User: The target is the CRISPR-associated endonuclease Cas2 from Candidatus Nomurabacteria: MKQPYWERATFTELIISHLLSCKSKSLQTKILRNLVEGRDKQKKQAFSQSLYRLKKQGFIKLIKDDIVLDHKKYINAKSTSTYFKKEENTDGVMVMFDIPEEKRKIRDWLRKQLKLWGFIMIQQSVWFGKGKLTDNFKNHLELLGIKKNIKIFSAVKIKI

The starting nanobody, numbered sequentially along its chain, is: QVQLVETGGGLVQAGGSLRLSCAASGNIFRIVKMGWFRQAPGKQRELVAAINSYGTTYYADSVKGRFTISRDNTKGSVYLQMNSLKPEDTAVYYCAAKVLLLGTRVKDYWGRGTQVTVSS

Reply: Every structure and every effect on binding discussed here is predicted by computation rather than measured.

User: What does N52W+Y54F do in CDR2?

Reply: It comes out far behind the starting design in the prediction. Binder N52 hydrogen-bonds to target E13, while binder Y54 rests against target T12, E13, I16 and F59. The variant has no reliable pose to inspect. A bulky tryptophan may disrupt the polar contact with E13, but the swaps cannot be separated.

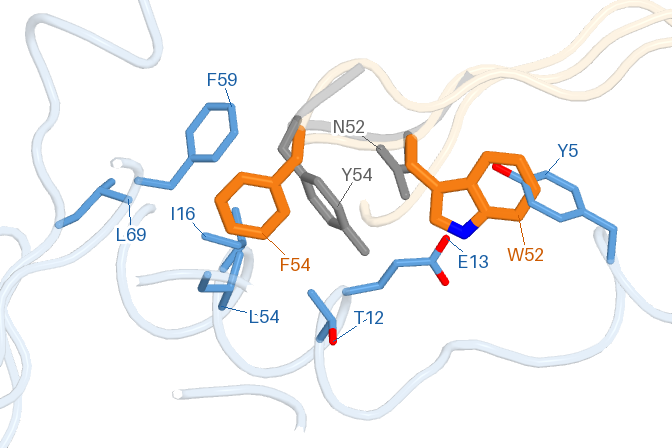
N52W+Y54F near target E13, I16 and F59, with old side chains gray, new ones orange and target residues blue. In every panel, a dashed line is a polar contact in that particular model; the text counts only contacts that most of the models share.

User: How about G55Q+T56I, in the same loop?

Reply: This pair comes out ahead in the prediction and becomes the current lead. Binder G55 only grazes target K78, whereas glutamine lies along target A77, K78 and S79 and hydrogen-bonds to the S79 backbone. Its own backbone also bonds with that of target T80. Binder I56 keeps threonine's backbone hydrogen bond to target Y5. The added reach at 55 plausibly helps, though neither swap is tested alone.

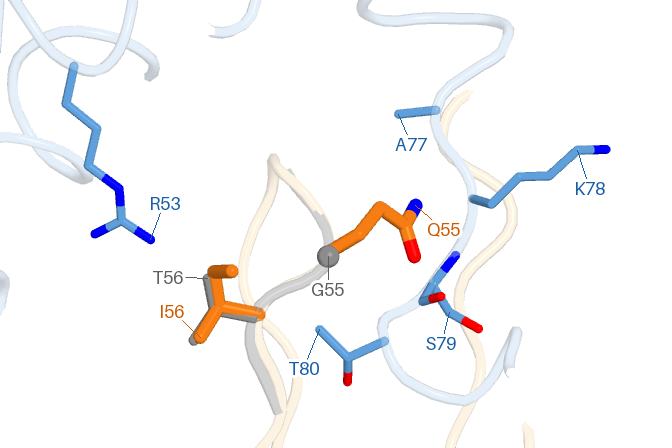
G55Q+T56I beside target A77, K78, S79 and T80.

User: What happens with A50W+A96Y?

Reply: The prediction puts it far behind the current lead, with no dependable pose. Binder A50 in CDR2 touches target Y5 and W6, and binder A96 in CDR3 also meets W6. These small side chains probably leave room for the target's rings, which added aromatic bulk would crowd.

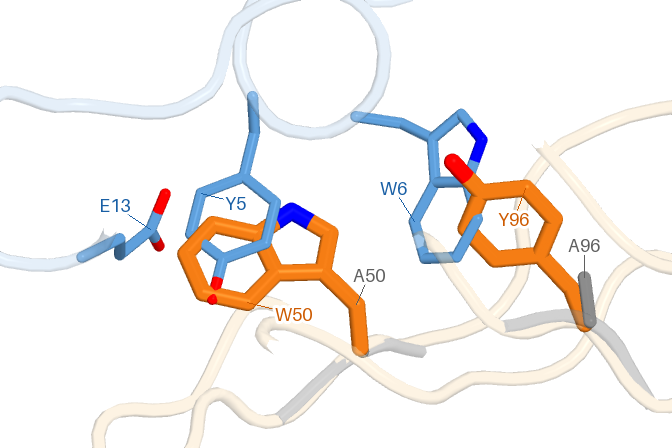
A50W+A96Y around target Y5 and W6.

User: And K33I+Q55H?

Reply: That step falls far behind in the prediction. Binder K33, in CDR1, forms a salt bridge with target E13, hydrogen-bonds to the backbone of target Y5 and R8, and lies against Y5 and W6. Isoleucine can supply neither the charge nor those side-chain bonds. That is a likely cause, but Q55's contacts with target A77 through T80 are also at stake, and the variant's placement is too uncertain to tell.

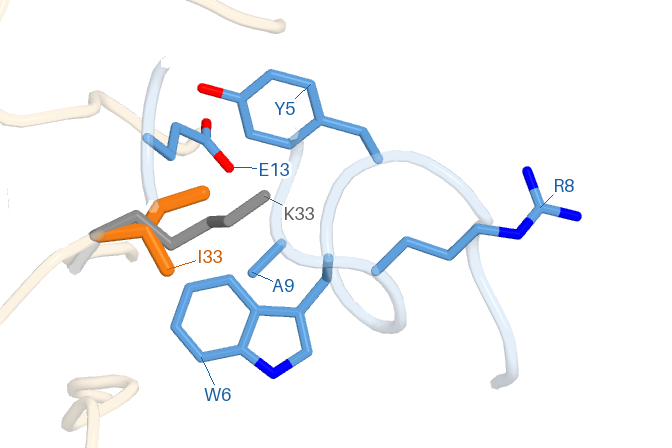
K33I near target Y5, W6, R8 and E13.

User: What does T57S change?

Reply: It comes out about level in the prediction, so the current lead stays. Binder T57 in CDR2 hydrogen-bonds to target T80, while serine makes no lasting contact. The pose moves, and binder Q55 loses its bond to the target S79 backbone. These bonds at the edge seem dispensable.

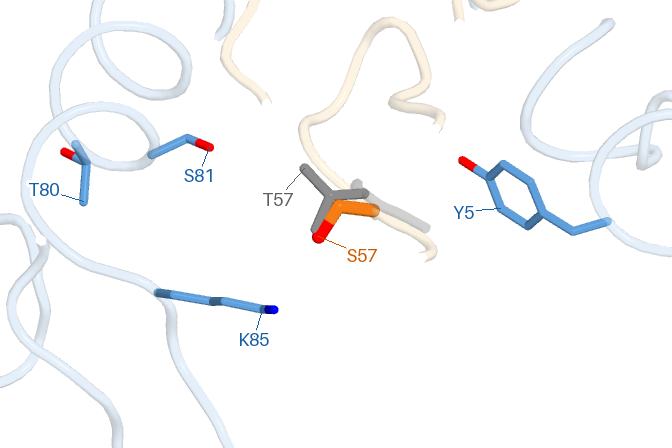
T57S near target T80 and S81.

User: How does S53N fare?

Reply: It comes out ahead in the prediction and is carried forward. Binder S53 in CDR2 only brushes target I16 and Y74. Asparagine hydrogen-bonds to the target E13 backbone, sits against I16, and bonds to Y74 through its own backbone. Binder N52 also gains a backbone bond to target Y5. This single swap earns the credit, probably because the slightly longer amide reaches the target helix.

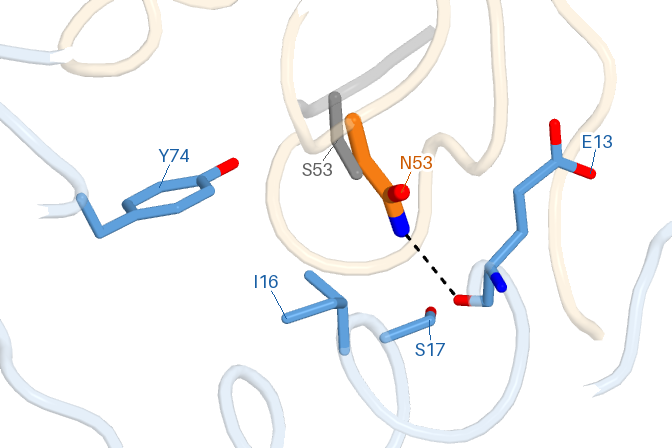
S53N among target E13, I16, S17 and Y74.

User: What about V32K+A97M?

Reply: In the prediction it lands far behind the current lead. Binder V32 in CDR1 rests on target E13, and binder A97 in CDR3 hardly reaches target W6. Lysine beside glutamate sounds attractive, but the variant finds no convincing pose. The longer side chains may not fit, though the contacts leave the cause open.

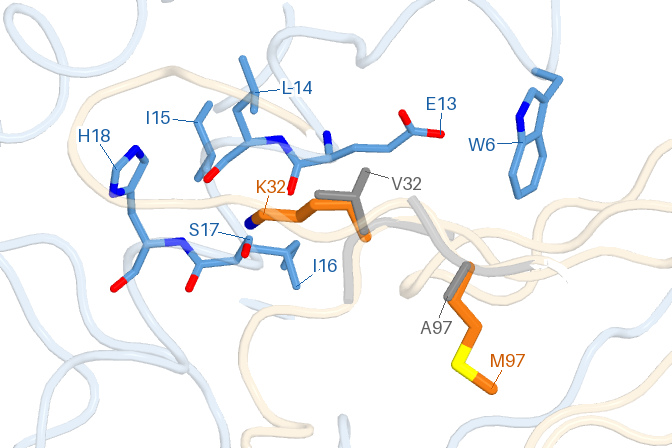
V32K+A97M near target W6 and E13.

User: Does Y59F make a difference?

Reply: The prediction has it roughly even, and it is not kept. Neither tyrosine nor phenylalanine at this CDR2 position holds a steady contact with the target, so the hydroxyl appears to matter little. Elsewhere, binder R30 gains a hydrogen bond to target S21, and binder N53 loses its backbone bond to target Y74.

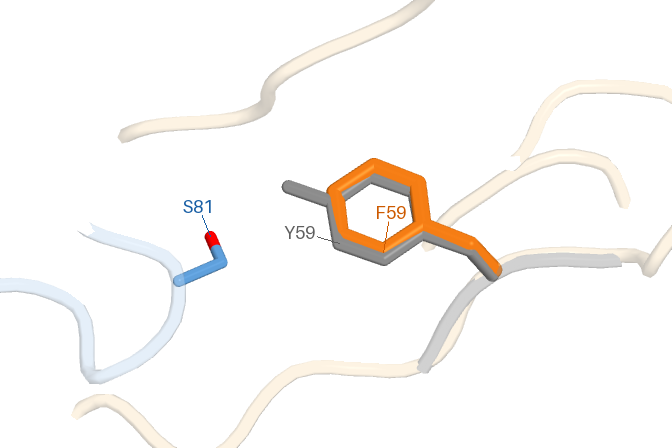
Y59F near target S81.

User: What comes of N52Q+Y59E?

Reply: It comes out far behind in the prediction. Binder Q52 still touches target E13, but loses asparagine's hydrogen bond to it and the backbone bond to target Y5. The binder shifts, and its F29, V32 and A50 lose contact with target L20, E13 and Y5, respectively. Position 59 stays out of steady contact, so the longer amide at 52 is the likelier cause, although the added charge could contribute.

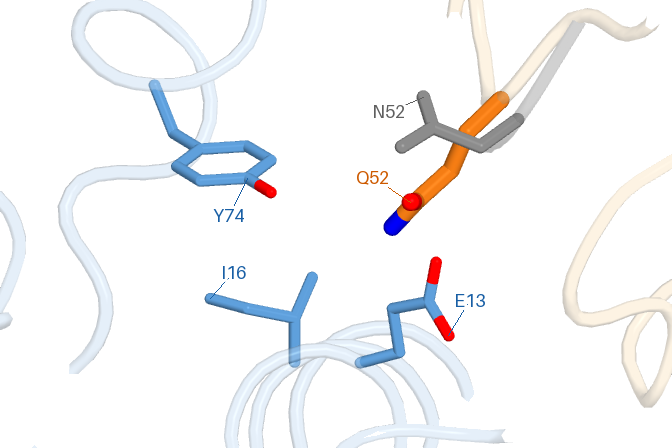
N52Q near target E13, I16 and Y74.

User: And V106W, in CDR3?

Reply: It neither gains nor loses ground in the prediction, leaving the current lead in place. Binder V106 skims target A9 and L14, while tryptophan settles against target R8 and A9. However, binder K98 loses contact with target E7, L100 with target S17, and G103 its backbone bond to target H18. The gains and losses may cancel.

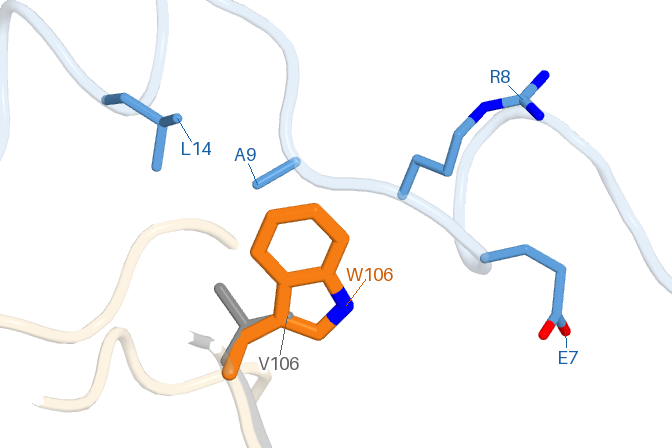
V106W beside target R8, A9 and L14.

User: Where does Q55Y+T104E land?

Reply: About level in the prediction, so it is set aside. Binder Y55 still covers target A77 and K78, trading glutamine's bonds with target S79 for bonds to the backbone of target Y74 and K78. In CDR3, binder 104 leaves target L14 and V36 to touch L35 and hydrogen-bond to H18, while binder G103 loses its own H18 bond. Since a ring can fit at 55, K33I looks more suspect in the earlier K33I+Q55H.

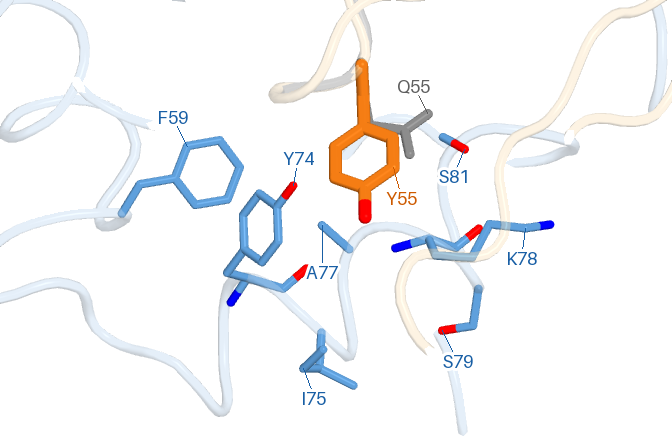
Q55Y beside target Y74, A77, K78 and S81.

User: What does N52H+G103S do?

Reply: This step trails far behind in the prediction and yields no trustworthy pose. In the current lead, binder N52 bonds to target E13 and Y5, and the binder G103 backbone bonds to target H18. Either swap could disturb these, but histidine fits the pattern of larger residues at 52 accompanying large setbacks.

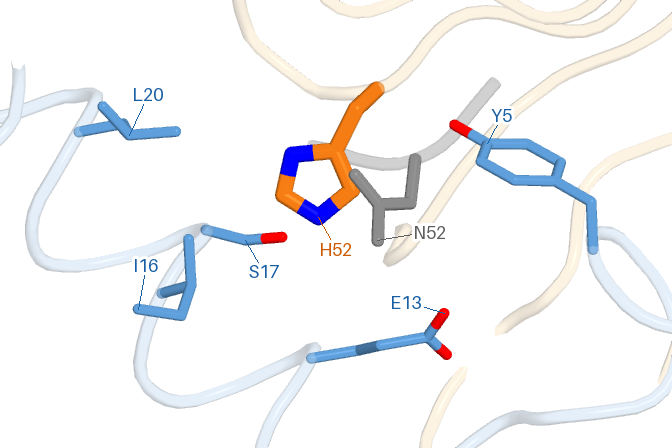
N52H near target Y5, E13 and I16.

User: How about N53F+Y58L?

Reply: It comes out behind in the prediction. Binder F53 spreads over target E13, I16, F59 and Y74 but gives up asparagine's hydrogen bonds, and neighboring binder Y54 moves off target T12 and E13. Binder L58, also in CDR2, still touches target Q3 and Y5 but lacks tyrosine's bond to Q3. Broader nonpolar contact apparently fails to repay the lost polar ones.

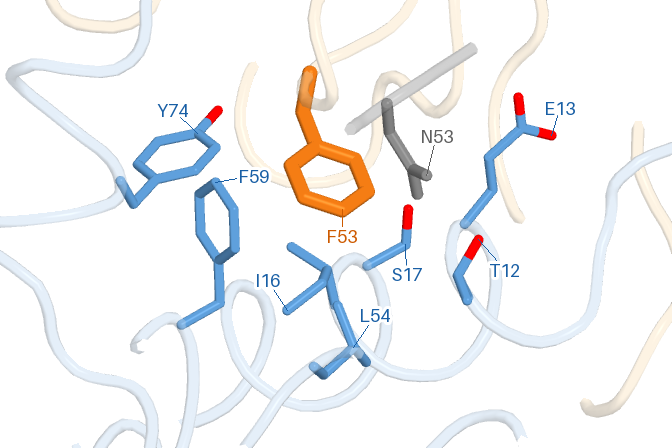
N53F among target E13, I16, F59 and Y74.

User: What happens with Y54T+T104R?

Reply: The pair comes out ahead in the prediction and takes over as the current lead. Binder Y54 lies on target T12, E13 and F59, whereas the smaller threonine sits against I16 and F59. Binder 104 exchanges contact with target L14 for E37, keeps V36, and hydrogen-bonds to the E37 backbone. Arginine may suit this acidic neighborhood, though no salt bridge appears. Either swap, or both, could supply the gain.

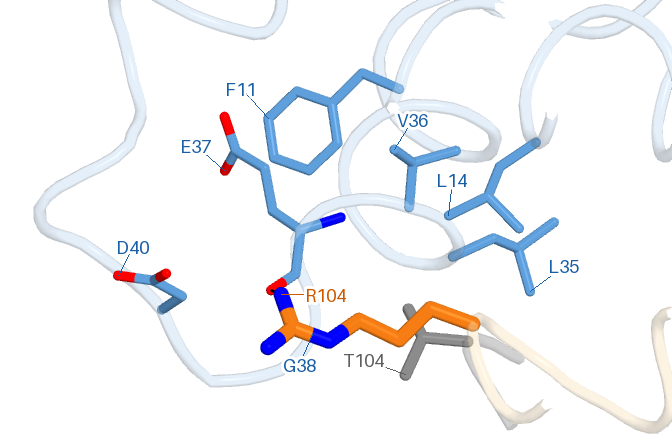
T104R near target L14, V36 and E37.

User: And N52R+K98P?

Reply: The prediction leaves it far behind the current lead. Binder R52 does form a salt bridge with target E13. But proline at 98 in CDR3 loses lysine's hydrogen bond to the target W6 backbone and its contact with target E7. The pose changes: binder L100 and G103 let go of target H18, and binder R104 approaches the like-charged target R8. Proline may reshape CDR3, so the loss cannot be pinned on position 52 alone.

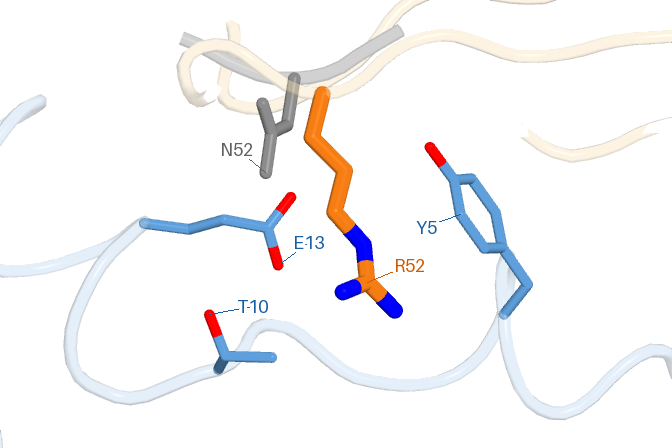
N52R near target Y5, T10 and E13.

User: What about T54V+G103S?

Reply: It runs about even in the prediction and is not adopted. Binder V54, similar in shape to threonine, keeps target I16 and F59 and adds T12. Binder S103 loses glycine's backbone bond to target H18, and as the pose shifts, binder R104 loses its bond to target E37. With G103S tolerated here, N52H becomes the likelier problem in N52H+G103S.

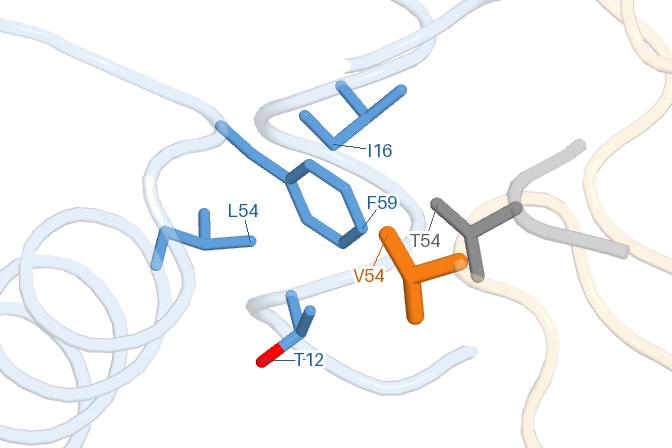
T54V beside target T12, I16 and F59.

User: How does R30H+Y58L compare?

Reply: The prediction shows no clear change, and the current lead stands. Binder R30 in CDR1 only grazes target S17 and S21, while histidine hydrogen-bonds to S21. Binder L58 retains tyrosine's contacts with target Q3 and Y5, though framework L47 loses touch with target W6. Leucine seems acceptable at 58, which points toward N53F as the trouble in N53F+Y58L.

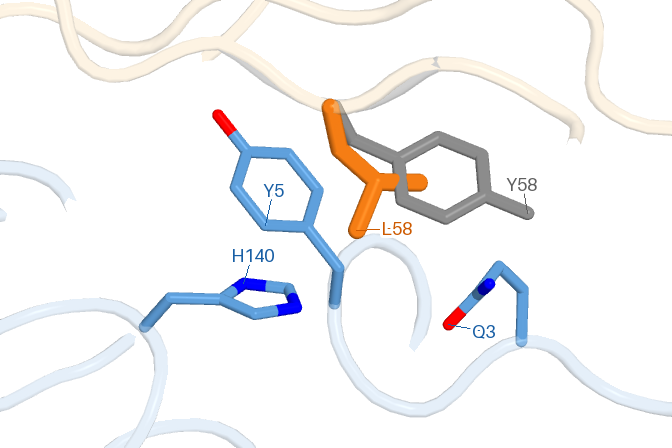
Y58L beside target Q3 and Y5.

User: What does G103L+V106Q do?

Reply: It comes out about level in the prediction and is not carried forward. Binder Q106 hydrogen-bonds to the backbone of target E7 and A9, which valine's side chain cannot do. Binder L103 has no stable contact, losing glycine's bond to target H18, and the shifted pose costs binder R104 its bond to target E37. This part of CDR3 seems to trade contacts without a net gain.

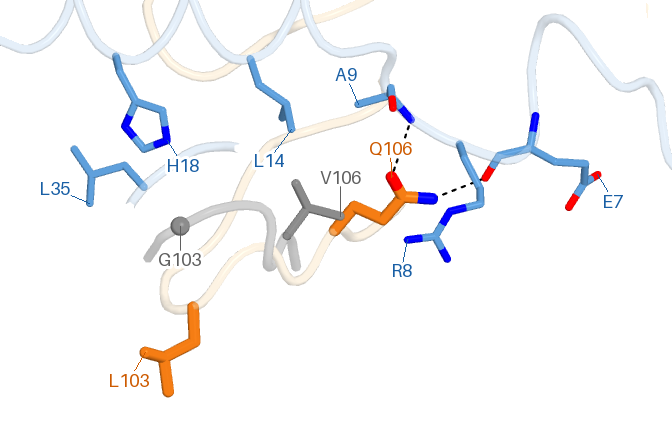
G103L+V106Q near target E7, A9 and H18.

User: Which design is best overall?

Reply: The one carrying S53N+Y54T+G55Q+T56I+T104R comes out far ahead of the start in the prediction, with a confidently modelled interface.

Its sequence is: QVQLVETGGGLVQAGGSLRLSCAASGNIFRIVKMGWFRQAPGKQRELVAAINNTQITYYADSVKGRFTISRDNTKGSVYLQMNSLKPEDTAVYYCAAKVLLLGRRVKDYWGRGTQVTVSS

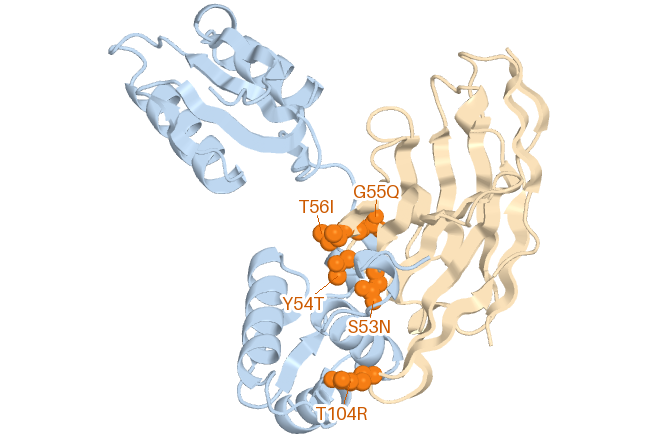
The final complex, with the target pale blue, the binder pale orange and side chains that differ from the start as orange spheres.

User: What does this target want from a binder?

Reply: The predictions favor preserving a core around target Y5, W6 and E13. Binder F37, L47, A50, A96, K98 and D108 surround W6, with small residues at 50 and 96 apparently leaving it room. Target E13 is met by a compact V32, a positive K33 and a short amide at 52.

Around that core, they favor asparagine at binder 53 to reach the target E13 backbone, a compact threonine or valine at 54 against target I16 and F59, and a side chain at 55, such as glutamine or tyrosine, that reaches target A77 and K78 and bonds to nearby backbone. Isoleucine at 56 and arginine at 104, beside target V36 and E37, belong to favored pairs. Binder positions 30, 57, 58, 59, 103 and 106 appear more forgiving.

The predictions argue against enlarging binder 52, adding bulk at 32, 50, 96 or 97, removing the lysines at 33 or 98, and putting phenylalanine at 53. All those warnings come from paired swaps, so blame for any single one remains an inference.